Designing a Minibinder Against a DUF7053 Domain

The target is a DUF7053 domain-containing protein from Botryosphaeria dothidea.

Target sequence: MFTTPTTTLTITTTKPLPAGLDVDAAKETALALLHDHPALISLNPLLARYERIPPSHGAPNAYIITDRLPYLPFGLWTGELHIYAEFVDKADGVLTKVRAPGGFVSEGVYSVREEEGKWMVEESVEARCPLGLGWYVEGTTKKSHEVILGKFVEEVRTRIEKKKGEGSAVVDGQ

Starting binder, 66 residues: QEFESAKDFVKAFFENLEIYADTGDPEPLKEFIKNLTPEEKQFILFLMSQVPPDEAPEEFKKFKNQ

Here is the predicted structure of the unmutated complex.
């Protein structure tokens, strides 16, 4: 396969967490979601399945992620794509390492940070890919990660609202 | 079929895809796919997974001109 020479690119995506009455709930819920690796993996719209695999040295949370593409253009063939991913939890986020076909390798840093009184989630990805494909990988990765991080923010909002709904139901009934 | 670079390989794939899209003739694309190794198939699947299906033809045309 065409794995050498390679090029390196960096892509950063930042989004505000839900603005609400309980600012600390947004931070805490976002961190919990980042540490919930199956939930994070499930934000992927192509996900068919995932499985946890024996940890490698220094990476106790490793997975094989299987994506299913319904077809290549014009229905000529369908296929399952296998991607390797590792997760390392941090107090303020999570580190990711991804290996994909064609010599694609990436390292990501998700972090939850405060900016001017608002909590933000940020993903910074450093990717290596075959020389000549950097423009394609950069463009498509930026688009797909904007979508995924948007789904992340929506899942945080949903989890905050679910907690409040459960508390409200108890108070109202008795 | 041997390619000097990943760029050339991907370009060849998208050129065959464009033939099918423009002419309706799937045979060049089918022959190209028939000759791919499992690793090459995985590579193409990965690249296509990065583009929403409804945007794929336009994005692949851009790649051809690189």
């Amino acid at each position: 396969m065409f794995t050498t020479p390679t090029t390196t690119l960096t892509i950063t995506t930042t989004k505000p967490l839900p603005a609400g009455l309980d600012v600390d709930a947004a931070k805490e819920t976002a961190l919990a979601l980042l540490h919930d690796h199956p939930a994070l993996i499930s934000l992927n719209p192509l996900l068919a399945r995932y499985e946890r695999i024996p940890p490698s040295h220094g990476a106790p949370n490793a997975y094989i992620i299987t994506d299913r593409l319904p077809y290549l253009p014009f229905g000529l063939w369908t296929g399952e794509l296998h991607i390797y991913a590792e997760f390392v939890d941090k107090a303020d986020g999570v580190l990711t390492k991804v290996r994909a076909p064609g010599g694609f390798v990436s390292e990501g840093v998700y972090s939850v940070r405060e900016e001017e009184g608002k909590w933000m989630v940020e993903e910074s990805v450093e990717a290596r890919c075959p020389l000549g494909l950097g423009w394609y990988v950069e463009g498509t990765t930026k688009k797909s990660h904007e979508v995924i991080l948007g789904k992340f923010v929506e899942e945080v909002r949903t989890r905050i609202e679910k907690k409040k709904g459960e508390g409200s139901a108890v108070v109202d009934g008795q | 079929q041997e390619f000097e670079s990943a760029k050339d390989f991907v370009k060849a794939f998208f050129e065959n895809l464009e033939i099918y899209a423009d002419t309706g003739d799937p045979e060049p694309l089918k022959e190209f796919i028939k000759n791919l190794t499992p690793e090459e198939k995985q590579f193409i699947l990965f690249l296509m997974s990065q583009v929403p299906p409804d945007e794929a033809p336009e994005e692949f045309k851009k790649f051809k001109n690189q």

Every structure here is modelled, and each reported effect rests on how a structure prediction model scores the interface, not on a measurement.

1. Phe43→Leu/Leu47→Asn/Gln50→Ala: a much worse binder, by prediction. All three positions lie on the binder's helix 3. In the template, which is the starting design, Phe43 contacts the target's Met1, Gly102 and Leu133. Leu47 rests on the target's Tyr136 and makes a backbone hydrogen bond to it, while Gln50 touches Thr140. The variant is not placed on the target with any confidence, so its new contacts cannot be read. The mutations remove a ring, a nonpolar side chain and a longer side chain, which may together cost too much contact, but their separate effects are unknown. The template stays as it was.

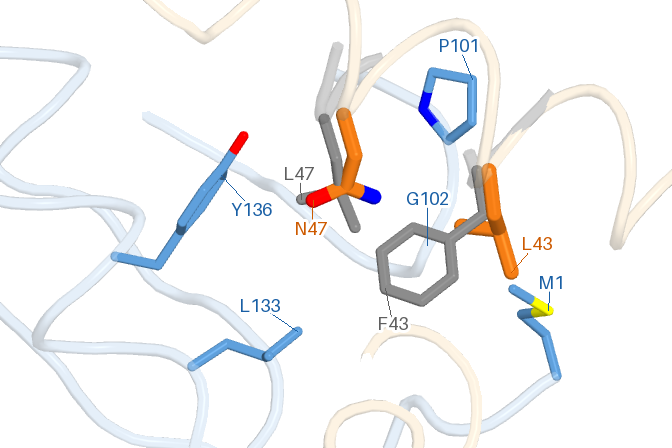
Phe43→Leu and Leu47→Asn laid onto the earlier design's pose, near target residues Met1, Pro101, Gly102, Leu133 and Tyr136; the old side chains are gray, the new ones orange and the target's residues blue. In every panel, a dashed line is a polar contact in that particular model; the text goes by what most predictions agree on, which may be fewer bonds.

2. Tyr20→Met is likely, relative to the template, neutral for binding the target, according to the model. Tyr20, on the binder's helix 1, lies against the target's Phe74 and Leu76. Met20 settles on the neighbouring Pro73 instead. Both side chains are sizeable and can cover nonpolar surface, which may be why the exchange costs nothing. With no predicted gain, the template keeps Tyr20.

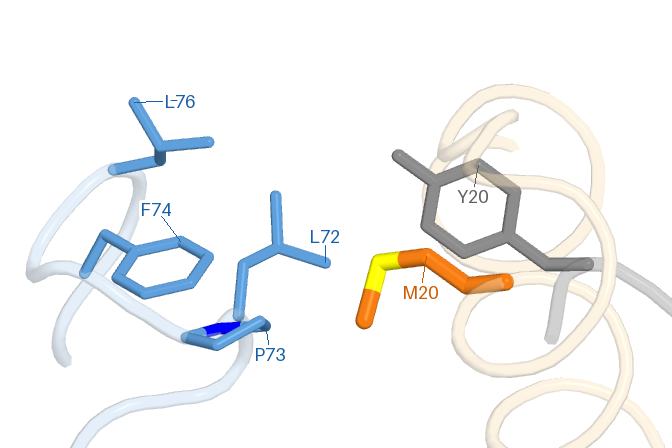
Tyr20→Met, with target residues Leu72, Pro73, Phe74 and Leu76.

3. Swapping in Gln50→Leu is predicted to leave the binder a stronger binder of the target. Near the end of the binder's helix 3, Gln50 touches the target's Thr140. Leu50 contacts Val137 instead. The likely reason is polarity: a nonpolar side chain suits a valine better than an amide does. As the only mutation in the variant, it accounts for the whole predicted gain. Leu50 is carried forward into the template.

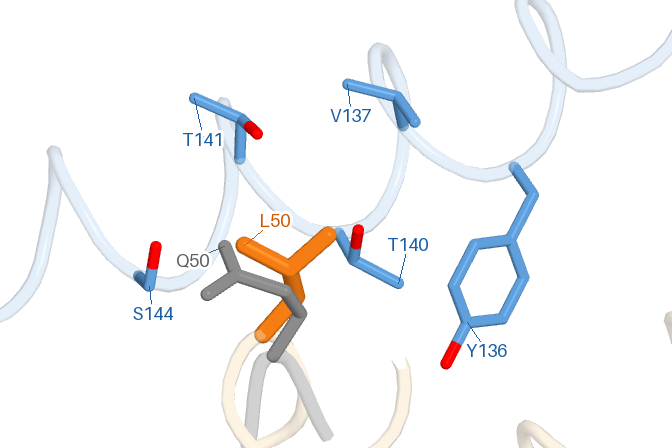
Gln50→Leu, with target residues Tyr136, Val137, Thr140, Thr141 and Ser144.

4. Ser5→Met/Pro52→Leu/Ala56→Trp: a much worse binder, as modelled. New contacts do appear. Leu52, in the loop after helix 3, reaches the target's Pro45, Ser144 and Val147, and Trp56, on helix 4, covers Leu69 and Tyr71. Met5, near the binder's start, finds no lasting partner. But the whole binder shifts. Ala6 leaves the target's Pro130, and Gln42 loses both Leu81 and its side chain's hydrogen bond to the backbone of His82. Tyr20, Phe43 and Ile44 gain contacts with Phe74, Pro130 and Trp77 respectively. The added bulk may force the shift, though no single mutation can be blamed. The template is unchanged.

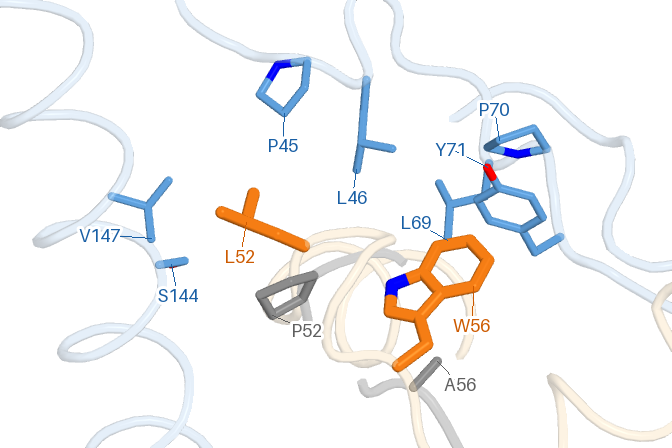
Pro52→Leu and Ala56→Trp, with target residues Pro45, Leu46, Leu69, Pro70, Tyr71, Ser144 and Val147.

5. Leu47→Phe is likely, relative to the template, detrimental to binding the target, in the model's estimate. On helix 3, Phe47 keeps the contact with the target's Tyr136 and the backbone hydrogen bond to it, and adds Leu133. The binder's Leu50 also gains contact with Tyr136. These contacts do not explain the predicted loss. The phenyl ring is bulkier than leucine and may fit less comfortably, but that is only a guess. The template keeps Leu47.

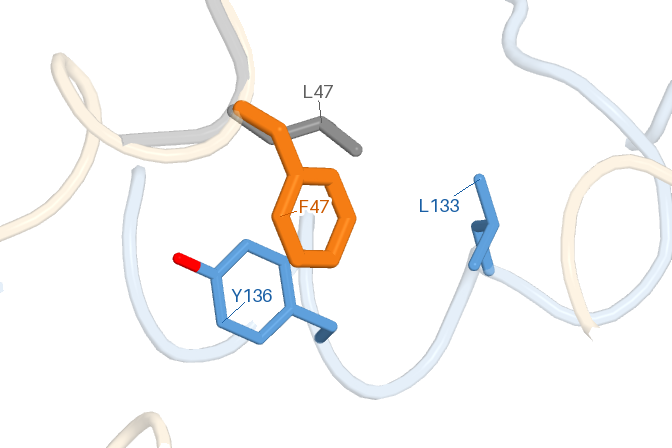
Leu47→Phe, with target residues Leu133 and Tyr136.

6. Swapping in Ala21→Leu/Leu29→Ala/Glu39→Asp is predicted to leave the binder a stronger binder of the target. None of the three original side chains has a steady contact in the template. Leu21, on helix 1, now grazes the target's Pro73 and Phe74; Ala29, on helix 2, meets Leu72; and Asp39, on helix 3, comes near Met1. Elsewhere, Tyr20 regains Phe74 and Leu76, and Lys41 reaches Tyr71. More nonpolar contact around Phe74 may help, but the mutations come together and their shares cannot be separated. All three enter the template.

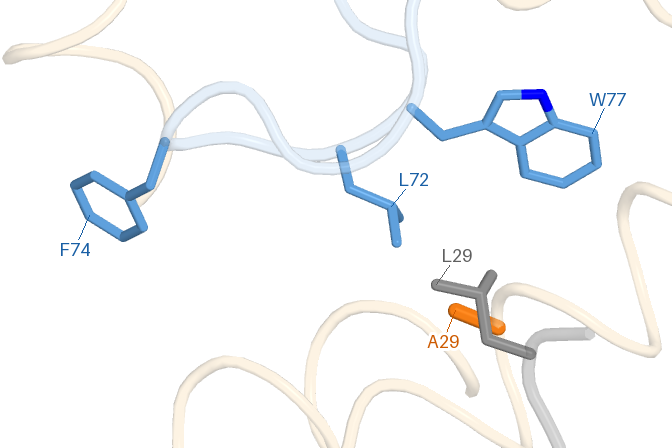
Leu29→Ala, with target residues Leu72, Phe74 and Trp77.

7. Ser5→Ile/Lys34→Arg/Phe43→Leu: a worse binder, by prediction. Phe43, on helix 3, lies against the target's Met1, Phe2, Gly102 and Leu133. Leu43 makes only slight contact with Pro101, Gly102 and Phe104. Ile5 has no steady partner, and Arg34, on helix 2, just grazes Trp77. The binder's Ala6 and Phe9 also lose Phe2, and Ala29 loses Leu72. Leucine's smaller side chain may leave the space beneath Phe43 underfilled, although the other two mutations could contribute. The template is retained.

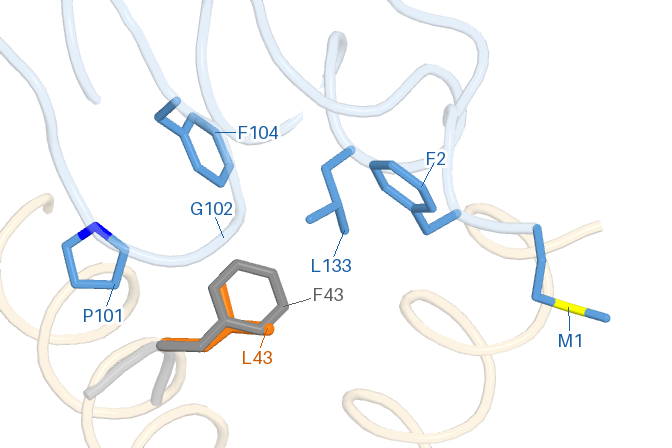
Phe43→Leu, with target residues Met1, Phe2, Pro101, Gly102, Phe104 and Leu133.

8. Lys7→Phe/Phe9→Met/Val10→Ala is likely, relative to the template, beneficial for binding the target, the model suggests. All three positions are on helix 1. Lys7 only skims the target's Gly132 and Leu133, whereas Phe7 sits firmly against Gly132. Met9 keeps Phe9's contact with Phe2, and Ala10 holds Leu133 more loosely than Val10 does. Farther off, Leu50 gains a backbone hydrogen bond to Ser144 and Pro52 meets Lys143 and Ser144, while Tyr20 loses Phe74 and Leu76 and Ala29 loses Leu72. Trading a charged side chain for a nonpolar one at position 7 is a plausible contributor, but is not tested alone. The template takes all three mutations.

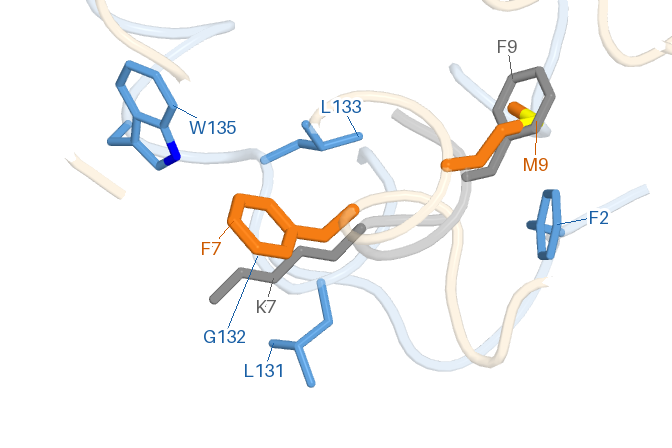
Lys7→Phe and Phe9→Met, with target residues Phe2, Leu131, Gly132, Leu133 and Trp135.

9. Swapping in Phe14→Trp/Ile33→Val/Leu50→Gln is predicted to leave the binder a much weaker binder of the target. Phe14, on helix 1, makes slight contact with the target's Tyr136, and Trp14 makes none that lasts. Val33, on helix 2, keeps Trp77 and adds Tyr71. Gln50 turns to Tyr136 and Thr140, giving up Val137 and the backbone hydrogen bond to Ser144. Met48 gains Pro73, but Pro52 loses Ser144. Restoring a polar side chain at position 50 probably hurts, in keeping with the third variant, but the size of the drop cannot be assigned to it alone. The template does not change.

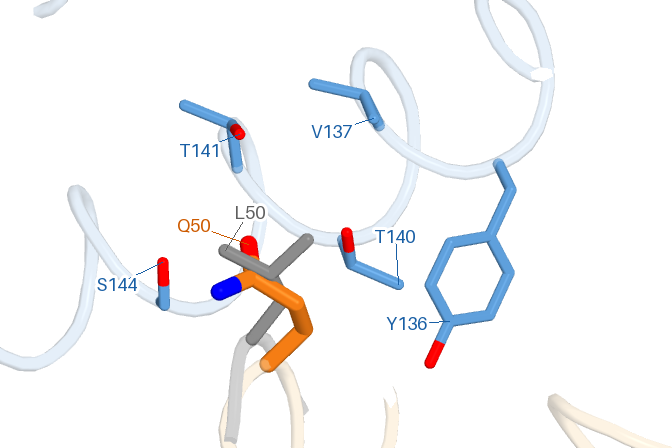
Leu50→Gln, with target residues Tyr136, Val137, Thr140, Thr141 and Ser144.

10. Ala6→Pro: no change in binding, by prediction. At the beginning of helix 1, Ala6 touches the target's Phe2 and Pro130. Pro6 keeps both and adds Thr4. Alanine and proline are both small and nonpolar, so either may suit this surface, and the extra contact brings no predicted benefit by itself. The template keeps Ala6 for now.

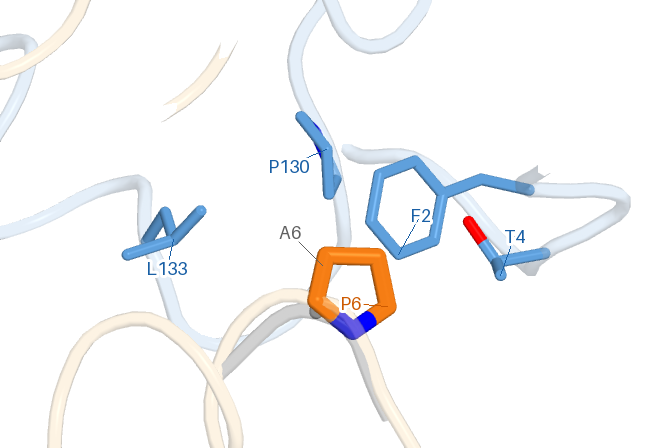
Ala6→Pro, with target residues Phe2, Thr4, Pro130 and Leu133.

11. Leu17→Gln/Leu45→Arg/Leu50→Pro is likely, relative to the template, strongly detrimental to binding the target, as computed. Leu17, on helix 1, contacts the target's Pro73. Leu45, on helix 3, sits among Leu69, Leu72, Trp77, Gly79, Glu80 and Leu81. Leu50 contacts Val137 and makes a backbone hydrogen bond to Ser144. The variant has no reliable predicted placement, so none of the replacements can be followed. A charged arginine among mostly nonpolar neighbours is a likely problem, but the three mutations are not separated. The template remains in place.

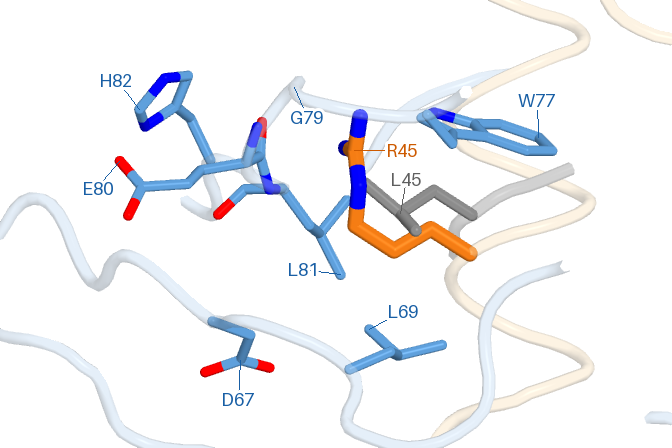
Leu45→Arg laid onto the earlier design's pose, near target residues Asp67, Leu69, Trp77, Gly79, Glu80, Leu81 and His82.

12. Swapping in Met9→Leu is predicted to leave the binder an equally good binder of the target. Met9, on helix 1, rests on the target's Phe2, and Leu9 moves to the adjacent Met1. Both are nonpolar side chains of similar size, which may explain why the model barely distinguishes them. The template keeps Met9.

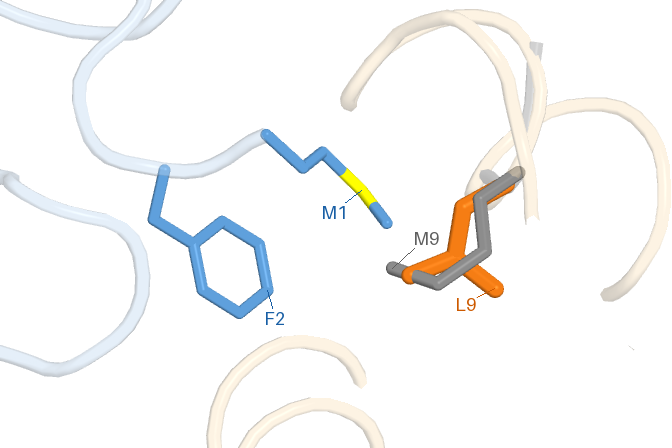
Met9→Leu, with target residues Met1 and Phe2.

13. Ser5→Arg/Leu17→Gly/Phe60→Gly: a much worse binder, in the model's view. Gly17, on helix 1, loses the target's Pro73, and Gly60, on helix 4, loses a slight touch on Tyr136. Arg5 has no steady contact. The binder also moves: Ala6 leaves Pro130, Met9 leaves Phe2 and Val51 leaves Thr140, while Phe3 gains Pro130 and Tyr20 gains Phe74 and Leu76. Glycine has no side chain with which to replace the lost nonpolar surface, a likely part of the cause, but the mutations cannot be ranked. The template stands.

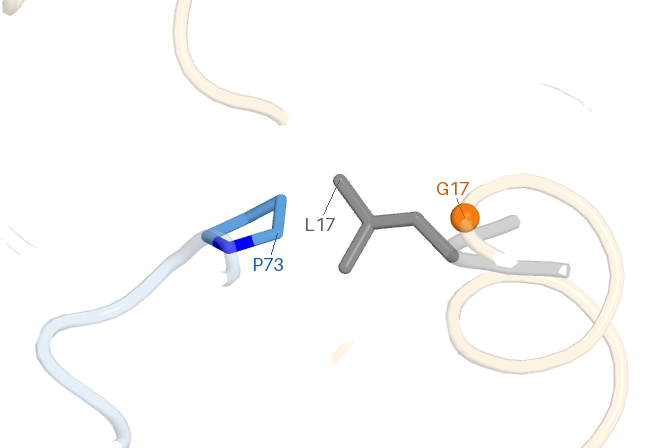
Leu17→Gly, with target residue Pro73.

14. Ala6→Pro/Val51→Ala/Glu55→Asp is likely, relative to the template, beneficial for binding the target, by the model's reckoning. Pro6 again keeps the target's Phe2 and Pro130 and adds Thr4. Ala51, in the loop after helix 3, still touches Thr140. Asp55, on helix 4, only brushes Lys143, where Glu55 forms a salt bridge. Phe7 gains Leu133. Ala6→Pro is predicted neutral alone, so the gain probably depends on another mutation or on the combination, and the contacts do not settle which. All three mutations join the template.

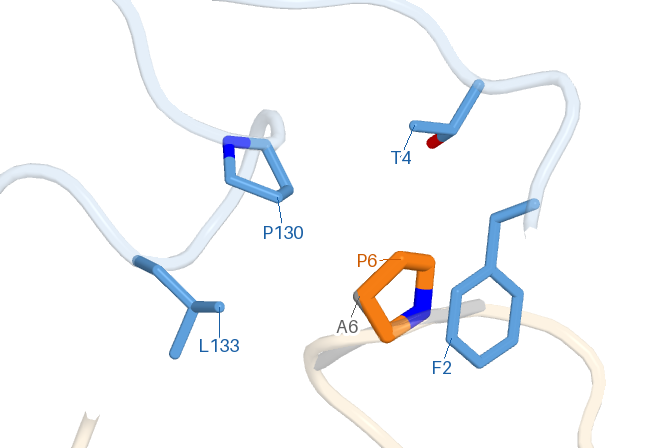
Ala6→Pro, with target residues Phe2, Thr4, Pro130 and Leu133.

15. Swapping in Asp39→Glu/Phe46→Tyr/Ala51→Thr is predicted to leave the binder a much weaker binder of the target. On helix 3, Glu39 gains the target's Phe2, while Tyr46 keeps Leu81, Ala100 and Phe104 but loses Pro101. Thr51 only grazes Tyr136 and Thr140. Phe43 gains Phe2 and Phe104, yet Ile33 loses Leu76, Leu47 loses Leu133 and Leu50 loses Val137. Tyrosine's added hydroxyl may be unwelcome among nonpolar residues, although the other mutations may matter as much. The template is not altered.

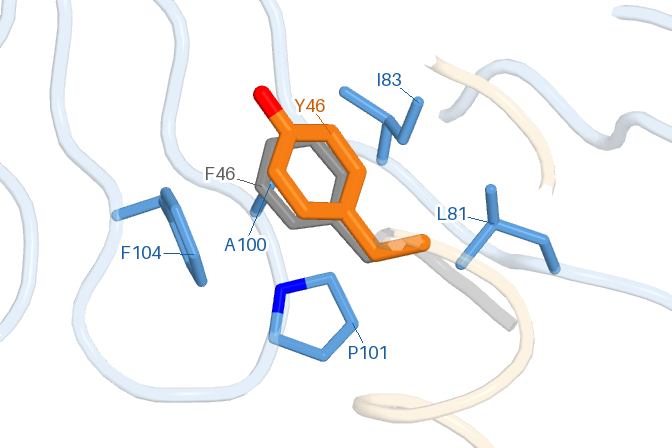
Phe46→Tyr, with target residues Leu81, Ile83, Ala100, Pro101 and Phe104.

16. Ala10→Gly/Phe60→Met/Phe63→Tyr: a much worse binder, the model predicts. Gly10, on helix 1, gives up a slight touch on the target's Leu133. On helix 4, Met60 loses Phe60's contact with Tyr71, whereas Tyr63 keeps all of Phe63's partners, Leu133, Trp135 and Tyr136. Tyr20's side chain gains a hydrogen bond to the backbone of Pro73, Lys30 gains Trp77, and Ile33 trades Leu76 for Tyr71. Met48 loses Leu72, and Glu59 no longer packs against Lys143. Losing an aromatic ring beside Tyr71 may contribute, but the combination hides each share. The template persists.

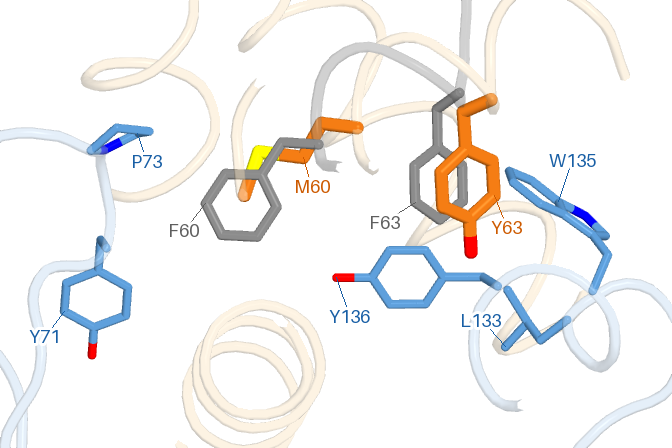
Phe63→Tyr and Phe60→Met, with target residues Tyr71, Pro73, Leu133, Trp135 and Tyr136.

17. Tyr20→Trp/Ala29→Ser/Ala51→Met is likely, relative to the template, strongly detrimental to binding the target, as predicted. Trp20, on helix 1, keeps the target's Pro73 and adds Leu72, Phe74 and Leu76. Ser29, like Ala29, has no steady partner. Met51 leaves Thr140 and lightly touches Tyr136. Nearby, Leu47 loses Leu133, Leu50 loses its backbone hydrogen bond to Ser144, and Glu59 loses its packing against Lys143. The larger side chain at position 51 may disturb this region, but that remains untested alone. More contact at position 20 does not rescue the variant, and the template is kept.

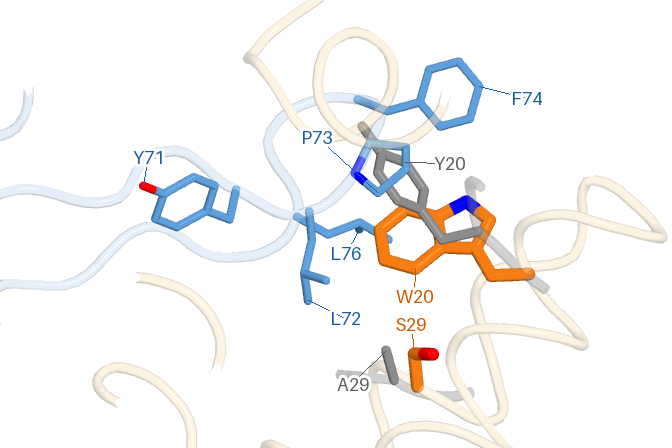
Tyr20→Trp and Ala29→Ser, with target residues Tyr71, Leu72, Pro73, Phe74 and Leu76.

18. Swapping in Phe43→Lys/Phe46→Leu/Glu59→Lys is predicted to leave the binder a much weaker binder of the target. On helix 3, Phe43 contacts the target's Met1, Pro101, Gly102 and Leu133, and Phe46 contacts Leu81, Ala100, Pro101 and Phe104. Glu59, on helix 4, touches Thr140 and forms a salt bridge with Lys143. The model finds no dependable placement for the variant. Lys59 would bring positive charge towards a positive lysine, a likely source of repulsion, but all three mutations remove an established partner. The template survives intact.

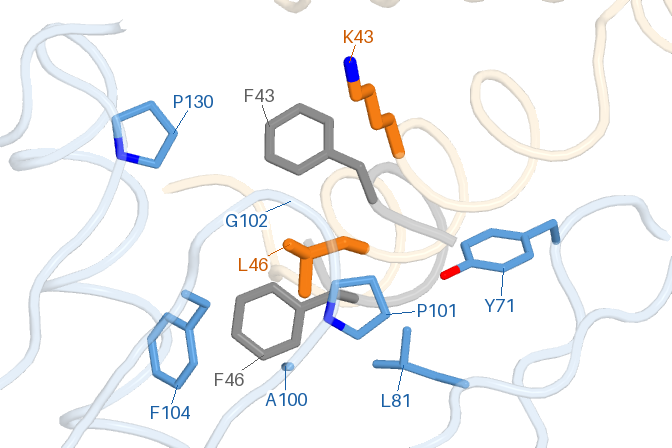
Phe46→Leu and Phe43→Lys, with target residues Tyr71, Leu81, Ala100, Pro101, Gly102, Phe104 and Pro130.

19. Phe43→Ile: a much worse binder, by prediction. Ile43 keeps the target's Pro101 and Gly102 but loses Met1 and Leu133. Tyr20's side chain gains a hydrogen bond to the backbone of Pro73, Ala29 gains Leu72 and Lys30 gains Trp77. Against that, Ile33 loses Leu76, Leu47 loses Leu133 and Met48 loses Leu72. With no other mutation present, the predicted damage belongs to this exchange. Isoleucine is smaller and lacks the aromatic ring, so it probably cannot fill the same space. The template keeps Phe43.

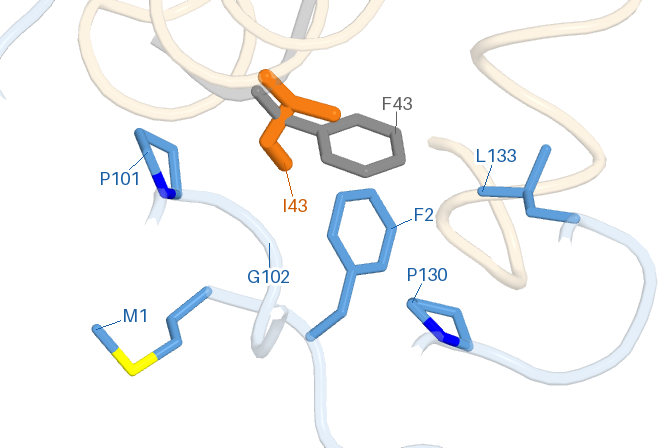
Phe43→Ile, with target residues Met1, Phe2, Pro101, Gly102, Pro130 and Leu133.

The best design overall is therefore the template formed at the fourteenth variant, predicted to bind far better than the starting design. It carries Ala6→Pro, Lys7→Phe, Phe9→Met, Val10→Ala, Ala21→Leu, Leu29→Ala, Glu39→Asp, Gln50→Leu, Val51→Ala and Glu55→Asp.

Final binder: QEFESPFDMAKAFFENLEIYLDTGDPEPAKEFIKNLTPDEKQFILFLMSLAPPDDAPEEFKKFKNQ

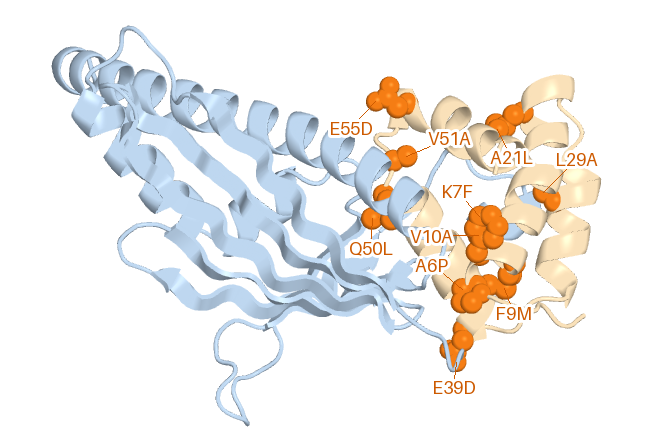
The whole final complex, with the target in pale blue, the binder in pale orange and the side chains that differ from the start shown as orange spheres.

What this target wants from a binder, as far as the predictions go, is a mostly nonpolar helix 3 with well-fitted side chains. Position 43 favors phenylalanine, which reaches the target's Met1, Pro101, Gly102 and Leu133. Isoleucine alone is predicted to be much worse, and the combinations containing leucine or lysine also fall. Position 47 favors leucine over the larger phenylalanine. Position 50 favors leucine over glutamine beside Val137, while alanine and proline appear only in failing combinations.

Support is less direct elsewhere. Leu45 and Phe46 sit against largely nonpolar surface, and every combination that replaces either one is predicted to do much worse. The same holds for Leu17 beside Pro73 and Phe60 beside Tyr71. On helix 1, position 9 tolerates methionine or leucine near Met1 and Phe2, position 6 accepts alanine or proline, and phenylalanine at position 7 belongs to a favorable combination. Position 20 accepts tyrosine or methionine; tryptophan is seen only in a poor combination, despite its extra contacts.

Near the target's Lys143, an acidic residue at position 59 is the sensible choice, though its reversal to lysine is never tested alone. Position 55 appears to tolerate a weakened acidic contact within a favorable combination. At position 51, small alanine is the version kept, while threonine and methionine occur only in poor combinations.

The predictions favor avoiding polar or charged replacements on the nonpolar face of helix 3, undersized substitutes for Phe43, and added bulk that is judged only by the contacts it gains. Several variants gain contacts and are still predicted to bind worse, so fit across the whole interface matters more than any single new touch.